Researcher: The target is an ABM domain-containing protein from Gammaproteobacteria, with the sequence MICVIATIKAKTDQRQALLVCIQDNLSNVHAEVGCVEYQPMVDTESSLGAQELDEDAVVMVEKWETMSDLNAHSVAPHMLDYREKVKDIVESVSLKVLTTA

The starting antibody Fv, numbered sequentially along each chain, is VH: QVQLVQSGGEVKKPGASVKVSCKASGYTSDTAVTSWVRQAPGQGLEWMGWILAYLDLTNYEQKFQGRVTMTTDTSTGTAYMELRSLTSDDTAVYYCARVGTSSSSSSSGNAFAVWGQGTTVTVSS VL: DIQLTQSPDSLAVSLGERATINCKSSQSLLNPVYKKDSLAWYQQKPGQPPKLLIYWASTRFSGVPDRFSGSGSGTDFTLTISSLQAEDVAVYYCQQSLEVPYTFGGGTKVDIK

Modelled complex:
Amino acid sequence: MICVIATIKAKTDQRQALLVCIQDNLSNVHAEVGCVEYQPMVDTESSLGAQELDEDAVVMVEKWETMSDLNAHSVAPHMLDYREKVKDIVESVSLKVLTTA
Amino acid sequence: QVQLVQSGGEVKKPGASVKVSCKASGYTSDTAVTSWVRQAPGQGLEWMGWILAYLDLTNYEQKFQGRVTMTTDTSTGTAYMELRSLTSDDTAVYYCARVGTSSSSSSSGNAFAVWGQGTTVTVSS
Amino acid sequence: DIQLTQSPDSLAVSLGERATINCKSSQSLLNPVYKKDSLAWYQQKPGQPPKLLIYWASTRFSGVPDRFSGSGSGTDFTLTISSLQAEDVAVYYCQQSLEVPYTFGGGTKVDIK
């Protein structure tokens, strides 16, 4: 089981456009071999003072059965097409690739 | 229309390293996947690995794991493949290739729509 | 790893006649997202890089003449040249891109009889 936390920072005022592109691609990703979870998330209000907020960020919460499945996902045709669609509205991407401790 | 231009041929001694470049002319993008494929004289095609510049993610065929390093310079649109500890079995033509996407060329799935001209590497004593 | 077996290793065909090349995969090449087989065909002439002819098993790449067609599904695939021309003398390769390592068939040399 591989967990991925991908923080995708949109350019100013582009987060909603980014979310539309991600949402349009969800059924494709969910159909991939080994996709257990693939969910776009955004900040929600809380009383936790240590919370870090970024109104331009979408956080992808992902689970993949194997590292091979995650690598295949990274170069899948629908992912290459998606990245071309969003290239001018994404500022940066950071990744955490995780397993159970 | 993307064209891939590779560095010139090289003659190397066993134990040396070679670094082949592959520069994209025309439209360039860090979302591209560049594969490297080699062909020994009179032999078929052998996939070596790919690099996804967007995530700086590599995947190497197992026989090259530990001897190959693939990198990119996104500011120039240039991919590099370095193969170390050369032997005569590494004598081949080395190609870079890219998958076609809907925004830069005709979509090709993961098939290699664009190829470099090839770089001949000769390993001899 | 997915193995691809091409047959025949070579063939000679008279000008204007049909050439048929087969590729068999050790496992299904069906892409579950696109519902298409992740199989490509390439043409390679001496001293040149390969050129993409067919992808998704049967989709002709832009600029490829109509005499080239791909067919088959699952594990059994065919490249057909309906009327062989002099410029079609080459080696032809199938390739799977369903999963790494990406693999090629051993090649089929096509000559004029």

Modeller: Every structure and binding outcome here is a prediction, with no measured affinity behind it.

Researcher: Is light P101T predicted to be deleterious to binding?

Modeller: No, it is predicted to be advantageous, and it becomes the running best. Neither residue at this CDR-L3 position holds a steady contact, so the effect is probably indirect, perhaps through a less constrained loop. Neighbouring light Val100 now meets target Ala72, and light Tyr34 gains a hydrogen bond to target His78. Heavy Thr101 also forms one to target Glu84, while heavy Thr31 loses its own.

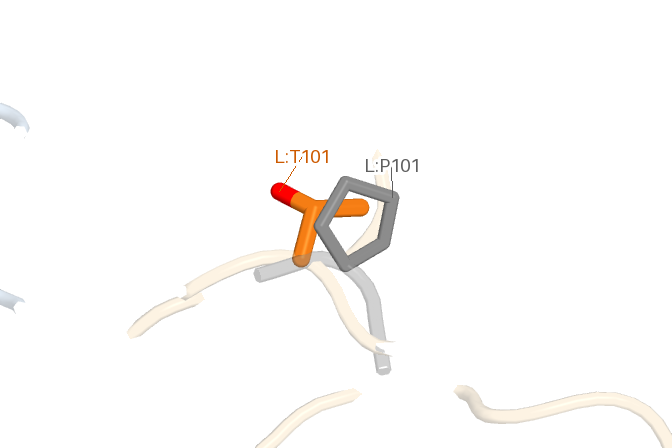
Light P101T has no target residue close enough to draw; close-ups show old side chains in gray, new ones in orange and target residues in blue. Each close-up shows one of several predicted models, with close polar atoms joined by dashes; some don't hold up in repeat predictions, and the text doesn't count them.

Researcher: Summarise the predicted binding consequence of heavy Y54F and V99N with light Y34L.

Modeller: Enhanced binding is predicted, and all three carry forward. In CDR-H2, heavy Phe54 keeps the tyrosine's contacts with target Arg83 and Val93, suggesting the hydroxyl is dispensable. Heavy Asn99 only grazes target Leu80, where valine sat snugly. Light Leu34 gives up the tyrosine's packing and hydrogen bonds around target Pro77 and His78, though light Trp56 gains contact with that proline. These contacts don't readily explain the gain or single out a mutation.

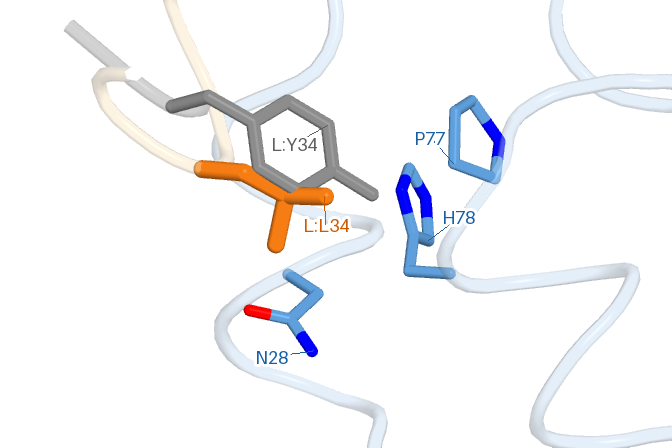
Light Y34L is shown with target Asn28, Pro77 and His78.

Researcher: Do heavy V33D and L55F with light L34F weaken or strengthen modelled binding?

Modeller: They weaken it greatly, leaving no reliable predicted pose. In CDR-H1, heavy Val33 lies against target Val75 and Leu80, where burying a charged aspartate would plausibly be costly. Both leucines make only glancing contacts, and the larger phenylalanines may also contribute.

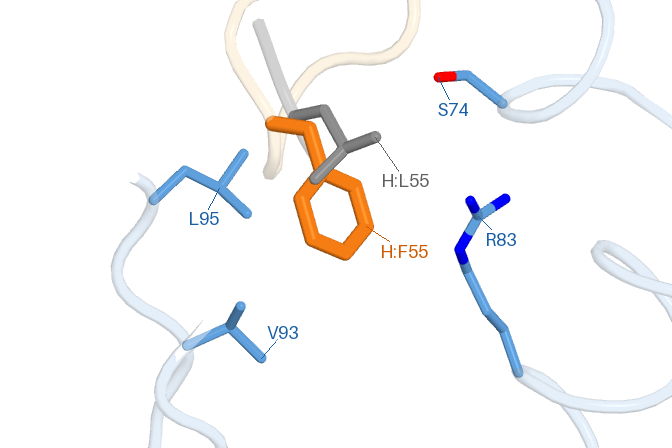
Heavy L55F is laid onto the earlier design's pose, beside target Ser74, Arg83, Val93 and Leu95.

Researcher: Is light T59S expected to harm binding?

Modeller: No, it is predicted to be neutral, so the running best stands. This CDR-L2 position has no lasting target contact with either side chain. A hydrogen bond appears between heavy Tyr27 and target Glu84, without evident benefit.

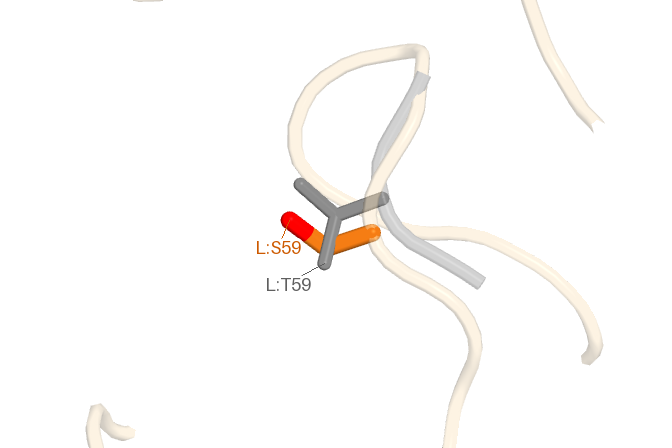
Light T59S is shown with no target residue near enough to draw.

Researcher: What is the predicted consequence of heavy T31S?

Modeller: Essentially unaltered binding is expected, and threonine stays. In this comparison both residues rest against target Arg83 and hydrogen-bond to target Glu84. Serine retains the hydroxyl, so the methyl group seems to add little.

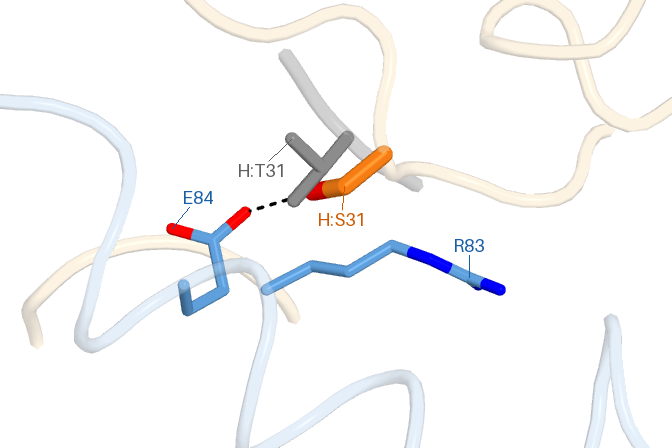
Heavy T31S is shown with target Arg83 and Glu84.

Researcher: Do heavy L52S, T101Y and G109V weaken or strengthen predicted binding?

Modeller: They weaken it sharply in the model. Heavy Leu52 covers target Ser74 and Val75, and the shorter serine loses both. In CDR-H3, heavy Tyr101 makes fuller contact with target Glu84, but heavy Val109 loses the glycine's slight touch on target Pro77 and Leu80. Heavy Asn110 also loses its hydrogen bond to the target Val75 backbone. New hydrogen bonds elsewhere apparently cannot offset this loosening around the target's nonpolar patch.

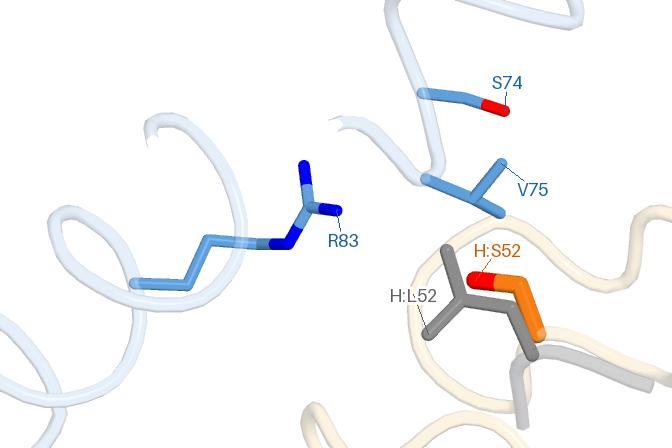
Heavy L52S is shown with target Ser74, Val75 and Arg83.

Researcher: Are heavy N110A with light V33I and W56T deleterious in the predictions?

Modeller: Yes, they are predicted to be strongly deleterious. Heavy Ala110 lacks the amide that bonds to the target Val75 backbone, and light Thr56 loses the tryptophan's contact with target Pro77, a natural partner for an aromatic ring. In CDR-L1, light Ile33 keeps the valine's contacts with target Asn28, Ala31, Glu32 and His78, so the other two mutations are likelier causes.

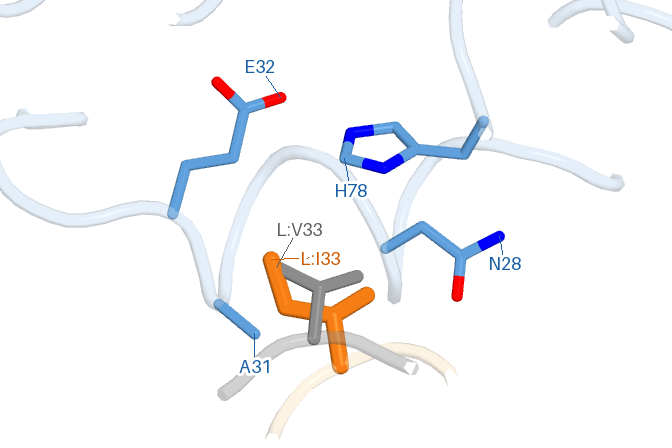
Light V33I is shown with target Asn28, Ala31, Glu32 and His78.

Researcher: Summarise the prediction for heavy T31W and V33L with light N31V.

Modeller: Much reduced binding is expected. Heavy Trp31 extends from target Arg83 to Lys87, Val90 and Val93, but gives up the hydrogen bond to target Glu84. Heavy Leu33 retains the valine's partners. Light Val31 loses a faint contact with target Pro77, and light Val33 slips off target Glu32 and His78. Added bulk on the heavy side may disturb the light chain's seating, though the light mutation could too.

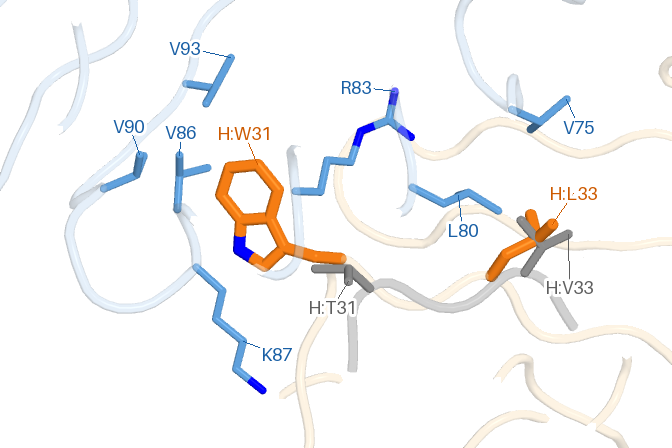
Heavy T31W and V33L are shown with target Val75, Leu80, Arg83, Val86, Lys87, Val90 and Val93.

Researcher: Do heavy T31Y and G109A with light V33M weaken or strengthen modelled binding?

Modeller: They weaken it substantially in the model. Heavy Tyr31 reaches target Val90 but, like tryptophan, loses the bond to target Glu84. Heavy Ala109 only brushes target Leu80, while light Met33 preserves the valine's contacts. Despite new contacts elsewhere, heavy Val33 leaves target Leu80, as it also does in the trial containing G109V. A side chain at heavy 109 may crowd that area, but no trial isolates it.

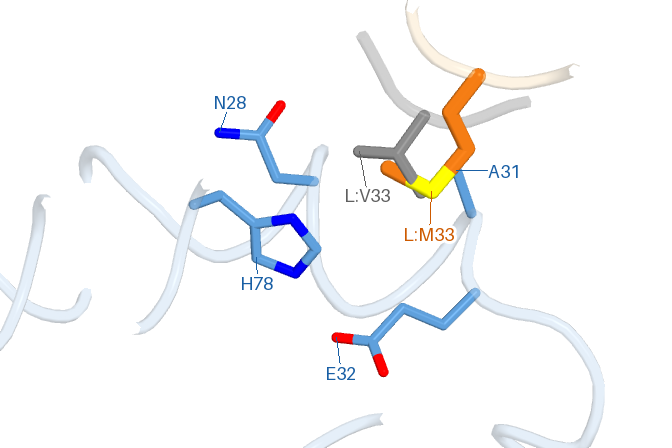
Light V33M is shown with target Asn28, Ala31, Glu32 and His78.

Researcher: Is light Y102R predicted to be deleterious?

Modeller: Yes, markedly so in the prediction, and here one mutation is responsible. The CDR-L3 tyrosine has no stable target contact, and arginine just skims target Val75. Heavy Ser103 even gains a hydrogen bond to target Glu84, so contacts don't explain the drop. The ring may support the antibody's loops, or a charge may sit poorly beside the target's valine.

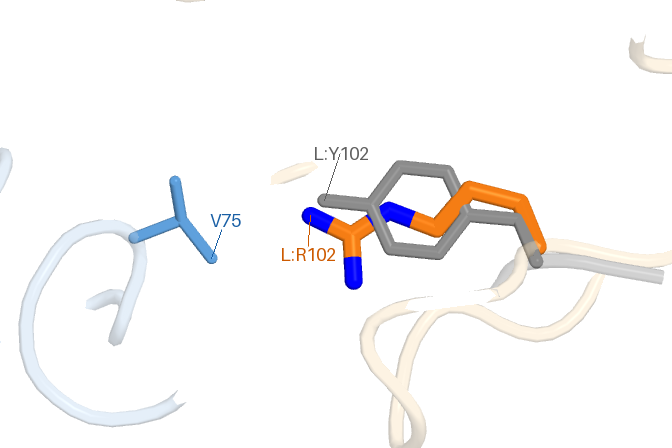
Light Y102R is shown with target Val75.

Researcher: What binding consequence is predicted for heavy V33F and N99M with light V33S?

Modeller: Greatly reduced binding is predicted, with no dependable arrangement of the complex. Heavy positions 33 and 99 both lie by target Leu80, so enlarging them together may overfill the space. Light Ser33 would also offer less nonpolar surface around target Ala31 and His78. Without a pose, both ideas are tentative.

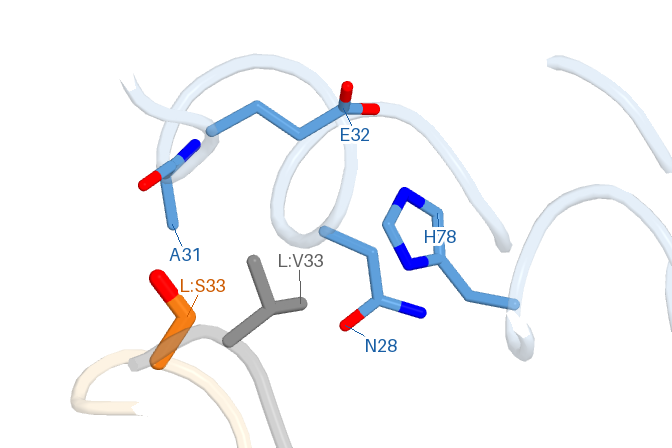
Light V33S is laid onto the earlier design's pose, beside target Asn28, Ala31, Glu32 and His78.

Researcher: Does heavy T101S weaken or strengthen predicted binding?

Modeller: Neither; it is steady in the model, and the running best is unchanged. Serine sits more closely against target Glu84 than threonine does, but that contact seems to matter little.

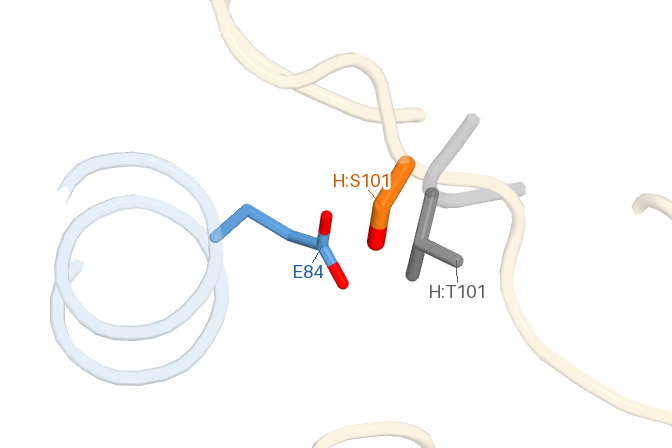
Heavy T101S is shown with target Glu84.

Researcher: Are heavy S106N and S108T with light V100L expected to be deleterious?

Modeller: No, they are predicted to be advantageous, and this becomes the running best. Light Leu100 keeps the valine's contact with target Ala72 and, being longer, also reaches target Asn71. Neither heavy position engages the target steadily before or after, but nearby heavy Ser103 gains hydrogen bonds to target Glu84 and Lys87. Better packing and a repositioned CDR-H3 could both contribute.

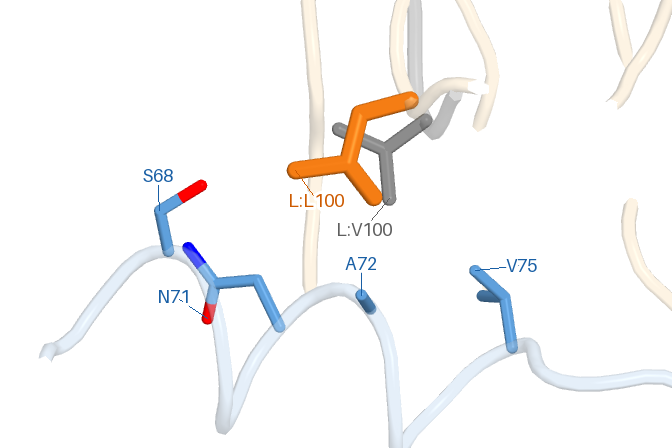
Light V100L is shown with target Ser68, Asn71, Ala72 and Val75.

Researcher: Summarise the modelled consequence of heavy L52R, L57D and G109Y.

Modeller: Severely reduced binding is predicted, and no trustworthy pose emerges. Heavy Leu52 lies against target Ser74 and Val75, and heavy Leu57 against target Asn71, so the mutations put charges into uncharged contacts. Tyrosine also adds a large ring where glycine sits near target Pro77 and Leu80. Any of these could disrupt the fit.

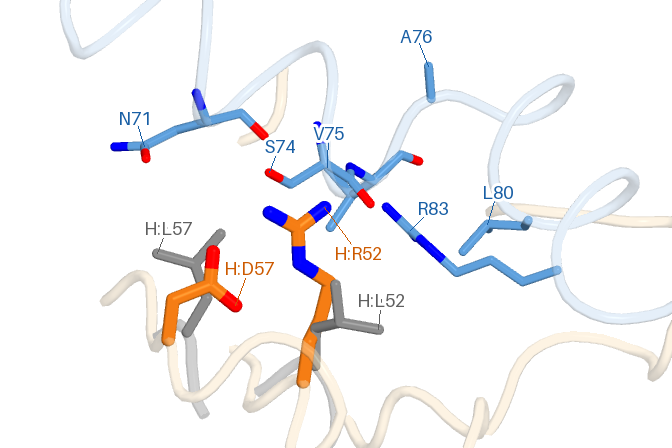
Heavy L52R and L57D are laid onto the earlier design's pose, beside target Asn71, Ser74, Val75, Ala76, Leu80 and Arg83.

Researcher: Do heavy T101P with light V33A and L34Y weaken or strengthen predicted binding?

Modeller: They weaken it considerably in the model. Heavy Pro101 loses contact with target Glu84, and heavy Ser103 loses its hydrogen bonds, perhaps because proline reshapes the loop. Light Ala33 keeps target Asn28 but lets go of Ala31, Glu32 and His78. The restored light Tyr34 rests on target Pro77 and His78 and hydrogen-bonds to Asp81, yet the design still falls well short.

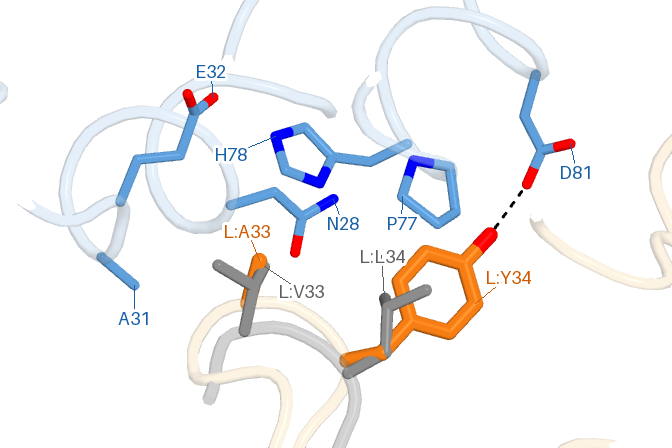
Light V33A and L34Y are shown with target Asn28, Ala31, Glu32, Pro77, His78 and Asp81.

Researcher: Is heavy T101L deleterious in the predictions?

Modeller: No, it is predicted to be neutral, and it is not kept. Leucine lies against target Glu84 as threonine does, so this position apparently needs no hydroxyl. Heavy Ser103 loses its bond to target Lys87, suggesting that bond alone is not decisive.

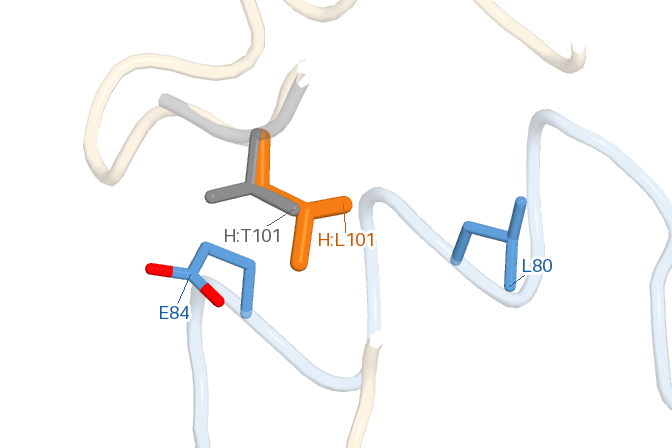
Heavy T101L is shown with target Leu80 and Glu84.

Researcher: What is the predicted consequence of heavy L52W and S103V with light N31H?

Modeller: Far weaker binding is expected, with no convincing placement on the target. Tryptophan may be too large for the leucine's place by target Ser74 and Val75, and valine lacks the hydroxyl that bonds to target Glu84 and Lys87. Light Asn31 only skirts target Pro77, so the histidine's effect is unclear.

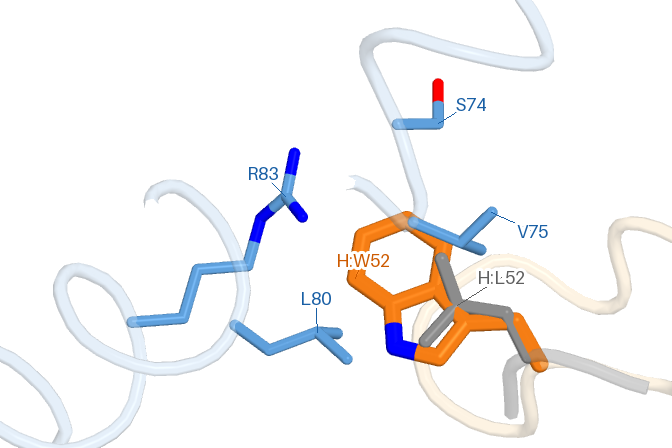
Heavy L52W is laid onto the earlier design's pose, beside target Ser74, Val75, Leu80 and Arg83.

Researcher: Do heavy F54D and S102E with light L34F weaken or strengthen modelled binding?

Modeller: They weaken it greatly in the model, although heavy Asp54 forms a salt bridge with target Arg83. That replaces the ring's packing against target Arg83 and Val93. Heavy Glu102 loses the serine's slight contact with target Glu84 and may be repelled by it; heavy Thr101 and Ser103 disengage too. Light Phe34 makes fuller contact with target Pro77 and His78, apparently without compensating.

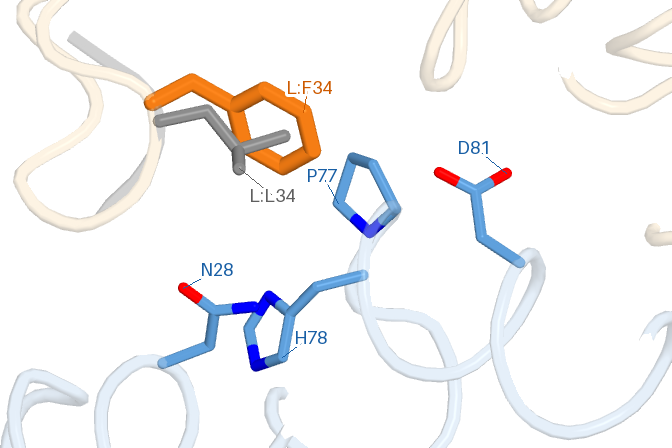
Light L34F is shown with target Asn28, Pro77, His78 and Asp81.

Researcher: Which design is best overall?

Modeller: The one combining heavy Y54F, V99N, S106N and S108T with light Y34L, V100L and P101T. It has a confidently modelled interface and is predicted to bind far better than the start. Its sequence is VH: QVQLVQSGGEVKKPGASVKVSCKASGYTSDTAVTSWVRQAPGQGLEWMGWILAFLDLTNYEQKFQGRVTMTTDTSTGTAYMELRSLTSDDTAVYYCARNGTSSSSNSTGNAFAVWGQGTTVTVSS VL: DIQLTQSPDSLAVSLGERATINCKSSQSLLNPVLKKDSLAWYQQKPGQPPKLLIYWASTRFSGVPDRFSGSGSGTDFTLTISSLQAEDVAVYYCQQSLELTYTFGGGTKVDIK

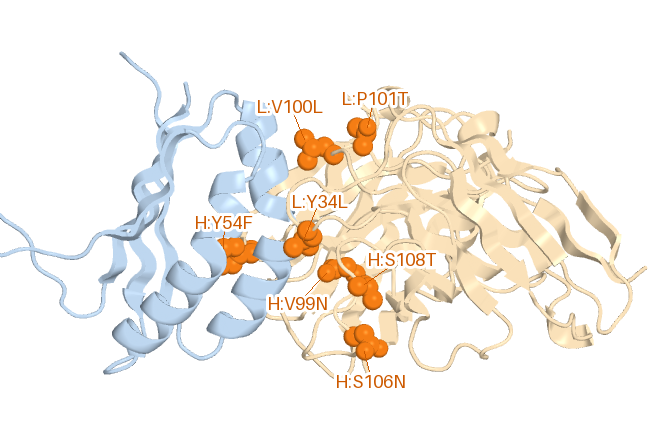
The whole final complex shows the target in pale blue, the binder in pale orange and side chains differing from the start as orange spheres.

Researcher: What does this target want from a binder?

Modeller: The predictions favor uncharged, closely fitting cover over its helical face from Asn71 to Leu80. Heavy Val33, Trp50, Leu52 and Leu57 supply this with light Leu100, while heavy Asn110 offers an amide to the target Val75 backbone. Aromatic rings suit heavy 54, against target Arg83 and Val93, and light 56, against target Pro77. Light 33 appears to need a nonpolar side chain at least valine's size, and light Tyr102 is worth keeping despite making no steady contact.

Around target Asp81, Glu84 and Lys87, the predictions favor small hydroxyl-bearing residues, as at heavy 31, 103 and 107. Heavy 101 accepts serine, threonine or leucine. They disfavor arginine at light 102 and, less certainly because the mutations come in groups, charges at nonpolar contacts, bulky rings at heavy 31, 33 or 52, and replacing heavy Gly109.